User: The target is DNA polymerase III subunit chi from Fokinia.

Target sequence: MEMTLFLAQNAVEQHSMTYNIIDGALSKYSRVLVSFTSREEELFYDGMLWSHKKISFIPHGMAHEELPTHQPVLLGDSFNNIHNNPELFIAMSRMRLKEYELLNTSIWRTLQRIALIVNIQDISLDLHNPIYKDNLLRKLHDSNAFDIDIESILHYITSINISLYKDLKWSKIPVI

Starting minibinder: MTRAELEQLRDELEAELFALKRQGPAAQRGYKYGNDKGKYERLFDEAVARWVATFARYRQVVRALS

Folding the sequences together gives this model.
């Protein structure tokens, strides 16, 4: 399973970045799960996914709506085990991966990628020097961006990638 | 406002957000498949504007309850 850290420059760009990740994901993945740490954030994305484009919207549902397992994009309650057999799991900043014990849920059976959404202002990451994956996971944990069980995650993740989103453009940052 | 009044307002604003979630996509389908695209574009724009205003109020109420 692959992990991608998506870095936004600020809160406004984080929303635009996350919308574009979800929109682009449906060309590659059939089922996407997005988990939030607050009802406010979940409702914001629920509205944004239908309102962002006049001509079309991203098909989605929330976990407490009818037929959650049929949604191409499911906005999940961070404390419930309701899922759509996702191929991509998107974790919003401050989600506690360890606390939810993702390894004990059935979502691992279908997952191809975990995407972590982080504002670069919330972490202390030096992009000018080599980045090592265990040090990256420790920085995410120490900054409270995510609560990560580093040993458990490293057993299941075959690669970690960093994608930087700046001025509507993507760039990749090597992870060793 | 009392905490109980804020909680009631929060719940009312959530209900409005869910109603707009039904109205907006319905207007988009009317735009895509309907004969009067201008009408449905205006209905969609109105739903978006109402959603923005409603969510702004919702956020203020949630912050007040924090």
């Amino acid at each position: 399973m692959e992990m991608t850290l998506f870095l936004a420059q600020n809160a406004v760009e984080q929303h635009s970045m996350t919308y574009n990740i979800i929109d682009g994901a449906l060309s590659k993945y059939s089922r996407v799960l997005v988990s939030f740490t607050s009802r406010e954030e979940e409702l914001f994305y629920d509205g944004m996914l239908w309102s962002h484009k006049k001509i079309s919207f991203i098909p989605h549902g929330m976990a407490h709506e009818e037929l959650p397992t049929h949604q191409p994009v499911l906005l999940g309650d961070s404390f419930n085990n309701i899922h759509n057999n996702p191929e991509l799991f998107i974790a919003m900043s401050r989600m506690r991966l360890k606390e939810y014990e993702l390894l004990n849920t059935s979502i691992w059976r279908t997952l191809q990628r975990i995407a972590l959404i982080v504002n670069i202002q919330d972490i202390s990451l030096d992009l000018h020097n080599p980045i090592y994956k265990d040090n990256l996971l420790r920085k995410l944990h120490d900054s409270n961006a995510f609560d990560i069980d580093i040993e458990s995650i490293l057993h299941y993740i075959t690669s970690i990638n960093i994608s930087l989103y700046k001025d509507l453009k993507w760039s990749k940052i090597p992870v060793i | 406002m009392t905490r109980a009044e804020l909680e009631q307002l929060r719940d009312e604003l959530e209900a409005e957000l869910f109603a707009l979630k039904r109205q907006g996509p319905a207007a988009q389908r009317g735009y895509k498949y309907g004969n009067d695209k201008g009408k449905y574009e205006r209905l969609f724009d109105e739903a978006v504007a109402r959603w923005v205003a409603t969510f702004a109020r919702y956020r203020q109420v949630v912050r007040a309850l924090s």

Expert: Every structure and binding effect discussed here is a computer prediction rather than a measurement.

User: Before I order the binder mutant with L20->N, R29->M and G38->P, do these swaps hurt binding?

Expert: No, they are predicted to help, and all three carry forward. The contacts don't explain the gain: position 20 only grazes the target's W50 before and after, while 29 and 38 make no lasting contact with the target.

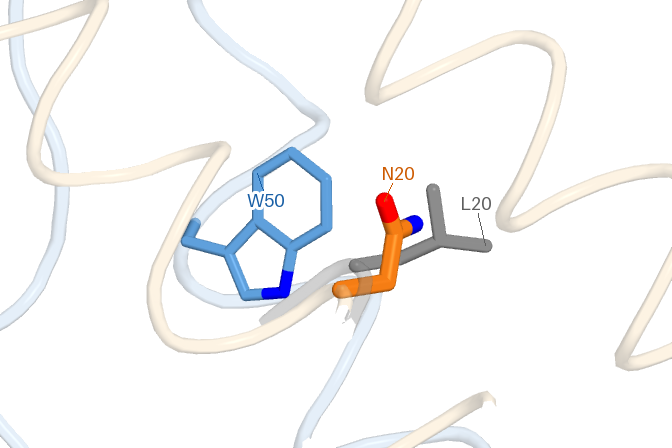
L20->N beside target W50, with the old side chain in gray, the new one in orange and the target in blue. In every panel, a dashed line is a polar contact in that particular model; the description keeps to bonds found in a majority of the models.

User: Quick check on adding L17->F, A47->P and Y58->P: gain, loss or wash?

Expert: A large predicted loss. Beforehand, the binder's L17 rests against target L43, A47 against target W50, and Y58 against target E40 and L43. The mutant has no reliable docked position. Both prolines fall in helix 2 and, lacking a backbone NH for helical hydrogen bonding, may distort it.

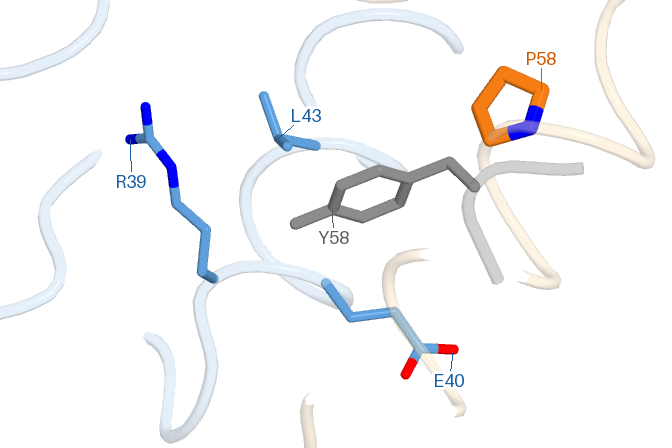
Y58->P overlaid on the earlier design's pose, near target R39, E40 and L43.

User: My colleague thinks the E14->S, F18->N, R59->A mutant binds more poorly than the best design so far. Is that true?

Expert: Yes, the prediction agrees. The binder's E14 and R59 give up salt bridges to target R39 and E40, respectively. Its F18 ring had covered target L43, M62 and H64, whereas asparagine just brushes M62 and E65. The shorter side chains probably sacrifice both charge pairing and packing.

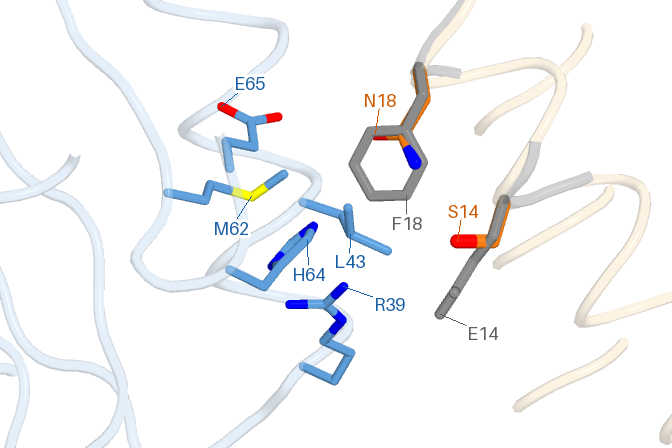
F18->N and E14->S with target R39, L43, M62, H64 and E65.

User: I need a binder at least as good as the best design so far. Does F44->M with A47->G and V62->I clear that bar?

Expert: No, it is predicted to fall far short, with no convincing complex. The binder's F44 ordinarily nestles against target W50, S51 and K54, with A47 also meeting that tryptophan and V62 skimming target E40. Losing the aromatic ring while adding a flexible glycine may loosen helix 2's fit.

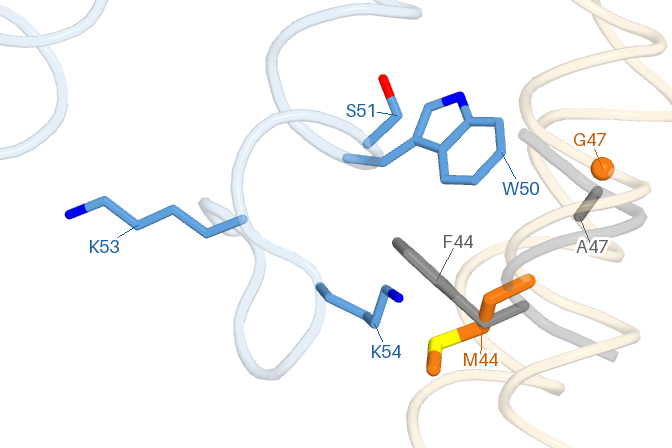
Binder swaps F44->M and A47->G with target W50, S51, K53 and K54.

User: Are E14->L, Q28->L and F44->L together likely to hurt the interaction?

Expert: Yes, they are expected to hurt badly, and the mutant's placement is uncertain. The binder's Q28, in helix 1, hydrogen bonds to the target backbone at W50, K53 and S56, which a leucine side chain cannot do. Nor can leucine replace E14's charge opposite target R39 or the flat ring of binder F44. Any of these losses could contribute.

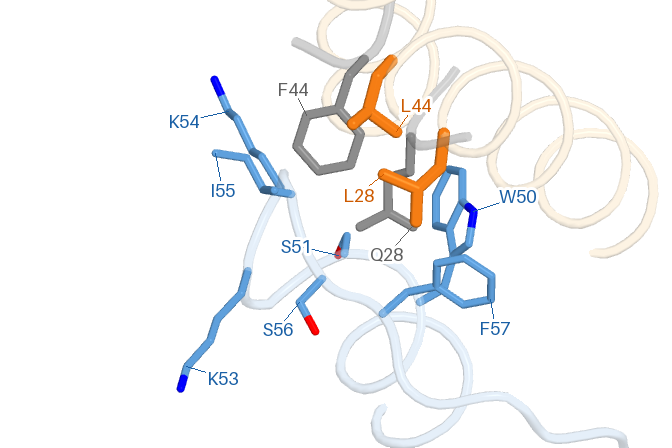
Binder swaps Q28->L and F44->L with target residues including W50, K53, K54, S56 and F57.

User: Would the F18->D, K21->L, E41->A mutant be preferred over the best design so far?

Expert: No, its predicted binding is far poorer, and no dependable arrangement emerges. The swaps remove the charges that pair binder K21 with target D46 and E65, and binder E41 with target K54. They also put an acid at 18, near that same acidic patch, where repulsion is plausible.

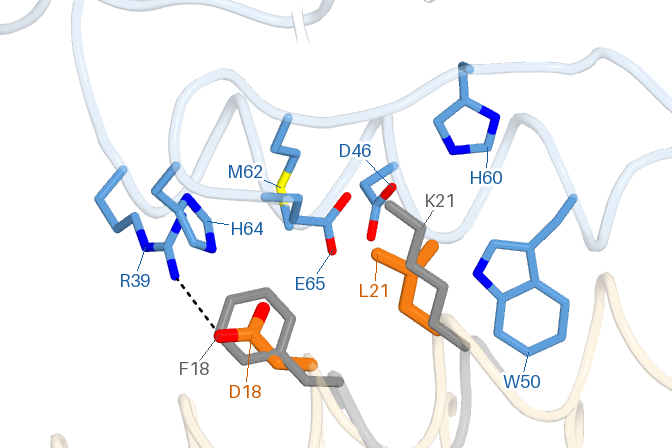
K21->L and F18->D with target residues including D46, W50, M62, H64 and E65.

User: Before M29->W, Y58->I and R63->H go on the order sheet, does that combination hurt binding?

Expert: Yes, predicted binding suffers greatly. In helix 2, Y58's packing against target E40 and L43 disappears, as does R63's salt bridge to that glutamate. None of the new residues holds a contact, and binder V48 also leaves target S51. Isoleucine and histidine may lack the necessary reach.

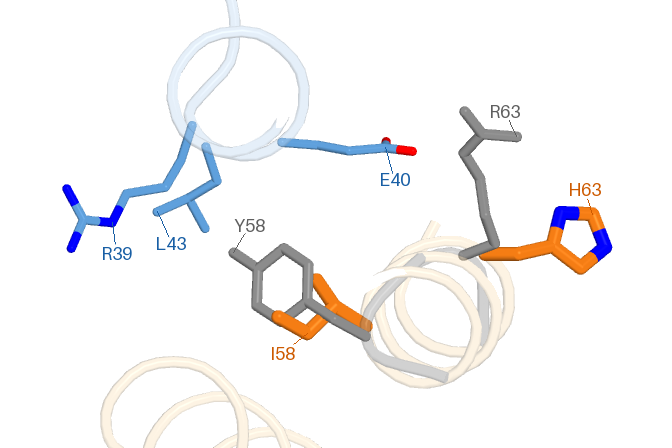
Y58->I and R63->H with target R39, E40 and L43.

User: E14->R, F18->M and R59->E: gain, loss or wash?

Expert: A predicted loss. Arginine at 14 still lies against target L43 but forfeits the salt bridge to R39, and methionine at 18 meets target M62 and E65. Binder positions 59 and 63 both stop pairing with target E40, although V62 now touches it. The charge reversals probably mismatch the target's R39 and E40.

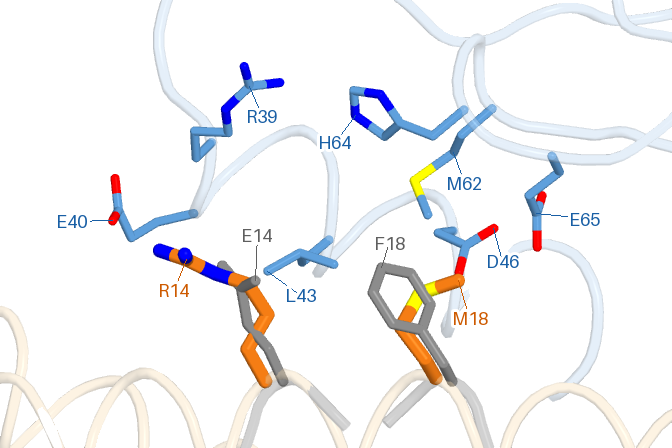
F18->M and E14->R with target residues including R39, L43, M62 and E65.

User: Is it true, as my colleague suspects, that F18->L with P25->L binds more poorly than the best design so far?

Expert: No, it is predicted to bind much more strongly, and it becomes the best design so far. The contacts don't account for this, since they get lighter. The binder's F18 had packed against target L43, M62 and H64, and P25 against target W50 and F57. Now L18 only skims target M62, H64 and E65, and L25 grazes the proline's former partners. Binder Q28 also loses its bond to target S56, and A47 eases off target W50. Removing proline may steady helix 1, but neither swap is tested alone.

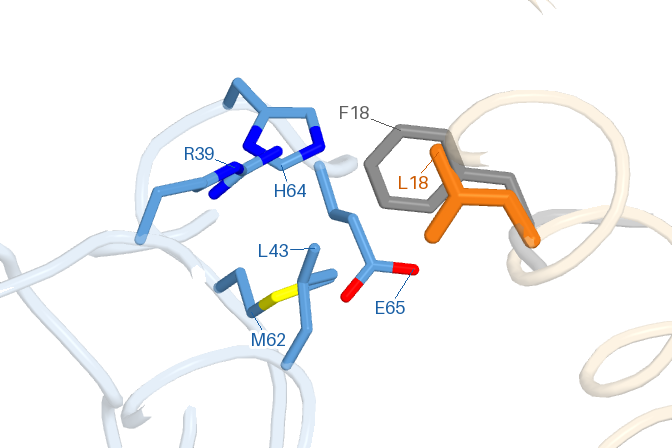
F18->L with target R39, L43, M62, H64 and E65.

User: I need to at least match that new design. Does adding E14->S, Q28->P and Y58->L manage it?

Expert: No, computed binding falls far short, without a trustworthy docking. Proline removes the amide with which binder Q28 holds the target's W50 and K53 backbone, and may bend helix 1. The other swaps remove E14's charge opposite target R39 and Y58's ring against target E40 and L43.

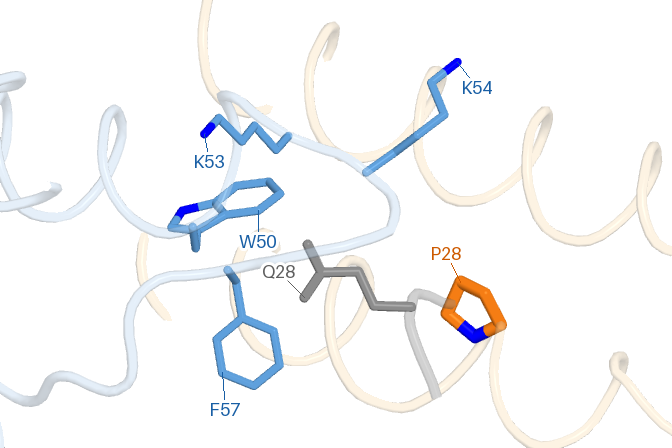
Q28->P overlaid on the earlier design's pose, with target W50, K53, K54 and F57.

User: Is the E14->A, F44->D, F55->G mutant likely to weaken the interaction?

Expert: Yes, severely, according to the prediction, which cannot place it reliably. Aspartate puts a charge where the binder's F44 lay against target W50, and glycine strips away the ring that F55 set against the target's E40, L43 and F44. Lost hydrophobic packing probably compounds the loss of E14's pairing with target R39.

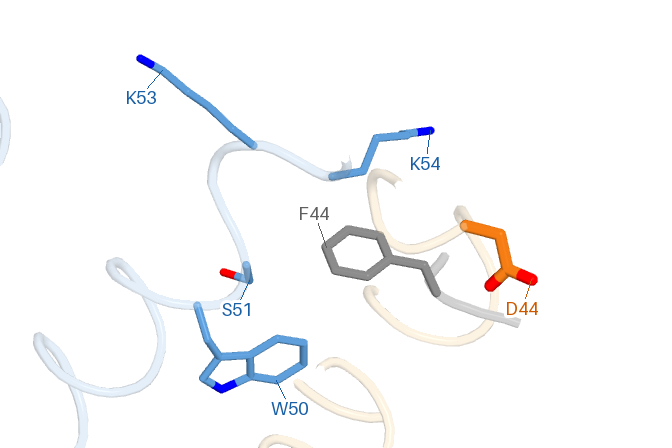
Binder swap F44->D overlaid on the earlier design's pose, with target W50, S51, K53 and K54.

User: Would W51->F with F55->L be preferred for engaging the target?

Expert: No, the best design so far is predicted to bind better. Phenylalanine at 51 keeps target G47 and W50 but loses the target's F44. Leucine at 55 keeps target F44 but loses E40 and L43. Although binder A47 regains its packing against target W50, the smaller side chains seem to cover this target helix less well.

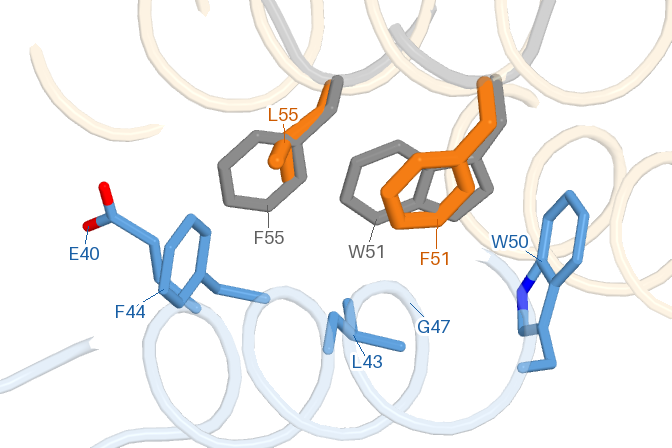
W51->F and F55->L with target E40, L43, F44, G47 and W50.

User: Before I order L17->F with Q28->N and E41->M, does that set hurt binding?

Expert: Yes, modelled binding suffers. The shorter amide at 28 bonds to the target backbone at I55 instead of W50 and K53. Methionine at 41 lies against target K54 and I55 but cannot keep the salt bridge to that lysine. Binder F17 gains packing on target L43 as F55 loses it, and A47 closes on target W50. The added packing apparently fails to offset the losses.

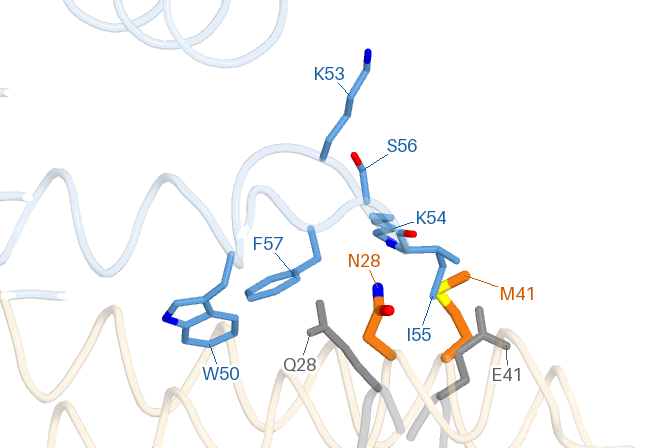
Q28->N and E41->M with target W50 and K53 through F57.

User: Quick check on L18->D, M29->E and P38->G: gain, loss or wash?

Expert: A large computed loss. Where binder L18 lightly touched a target loop, aspartate sits close to that loop's E65, suggesting repulsion. Binder W51 also loses the target's F44. Positions 29 and 38 stay off the interface, though they could matter through overall charge or backbone flexibility.

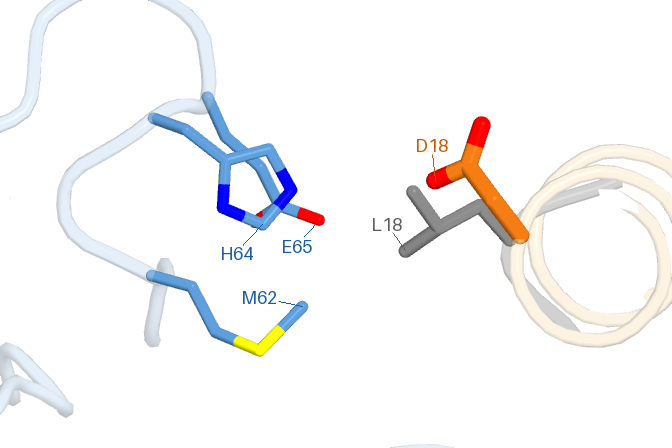
L18->D with target M62, H64 and E65.

User: My colleague expects E14->K, K21->I and G24->N together to bind more poorly. Is that so?

Expert: Yes, predicted binding is much poorer, with no well-defined complex. Lysine at 14 would face the target's positive R39, and isoleucine at 21 cannot pair with target D46 and E65. Asparagine may also crowd target W50, which binder G24 only brushed.

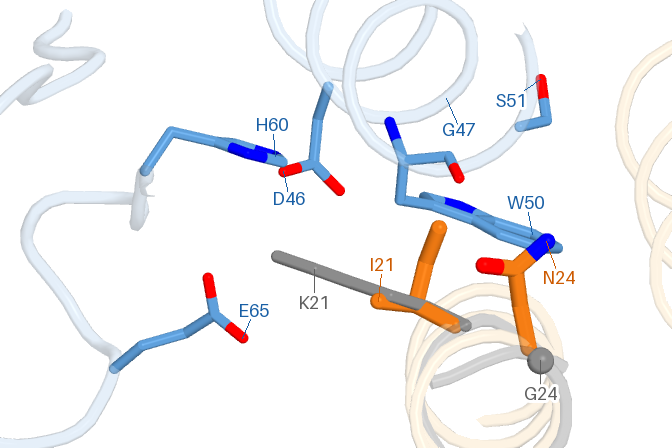
K21->I and G24->N overlaid on the earlier design's pose, with target residues including D46, W50 and E65.

User: Does R22->E with V48->I at least match the best design so far?

Expert: No, it is predicted to fall far below it, for reasons the contacts don't reveal. Position 48 sits against target W50 and S51 either way, and 22 has no stable partner. Extra bulk at 48 or the charge reversal at 22 could be responsible.

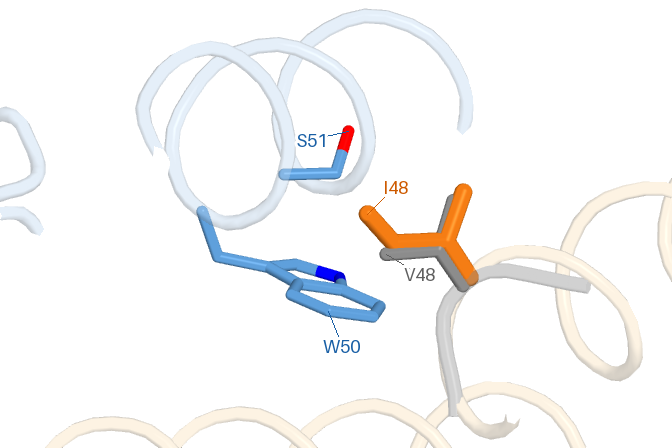
V48->I with target W50 and S51.

User: Are E14->N, K21->W and A47->V likely to hurt the interaction?

Expert: Yes, the expected damage is large, and how the mutant would dock is unclear. Binder positions 14 and 21 lose the charges that paired with target R39, D46 and E65. Bulkier residues at 21 and 47 might also crowd target W50.

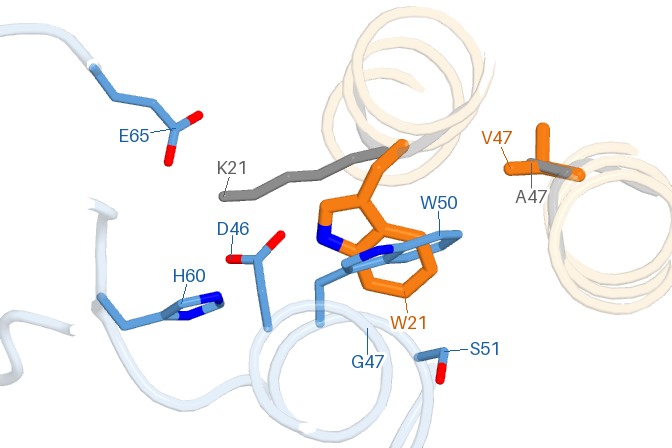
K21->W and A47->V overlaid on the earlier design's pose, with target residues including D46, W50 and E65.

User: Which design is best overall, and what does this target want from a binder?

Expert: The best carries L20->N, R29->M and G38->P together with F18->L and P25->L, and is predicted to bind far better than the start, with a confidently modelled interface.

Its sequence: MTRAELEQLRDELEAELLANKRQGLAAQMGYKYGNDKPKYERLFDEAVARWVATFARYRQVVRALS

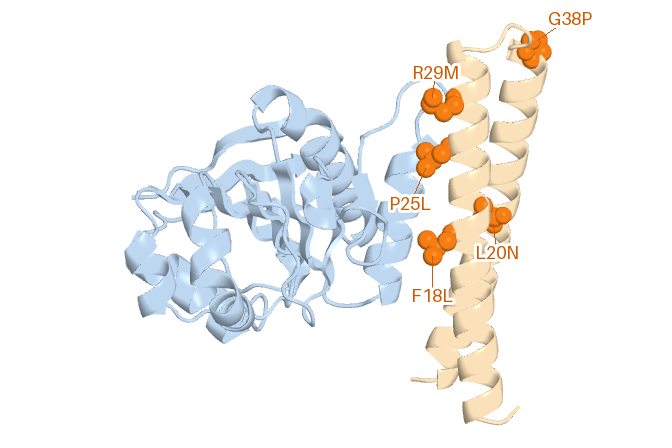
The whole final complex, with the target in pale blue, the binder in pale orange and side chains that differ from the start as orange spheres.

The predictions favor a largely aromatic face on binder helix 2. Its F44, V48 and W51 gather around target W50, while its W51, F55 and Y58 cover the target helix at E40, L43, F44 and G47. On helix 1, they favor glutamine at 28 to reach the target backbone at W50 and K53, with binder Y31 resting on target I55.

Around that core, they favor complementary charges: binder E14 for target R39, binder K21 for target D46 and E65, binder E41 and D45 for target K54, and binder R59 near target E40. Leucines at 18 and 25 are favored as a pair despite their light contacts.

Because every mutant combines swaps, the importance of any one position is an inference. With that caveat, the predictions favor avoiding smaller replacements for helix 2's aromatics, neutralized or reversed salt bridges, an acid at 18, and proline or glycine in place of helical residues that contact the target.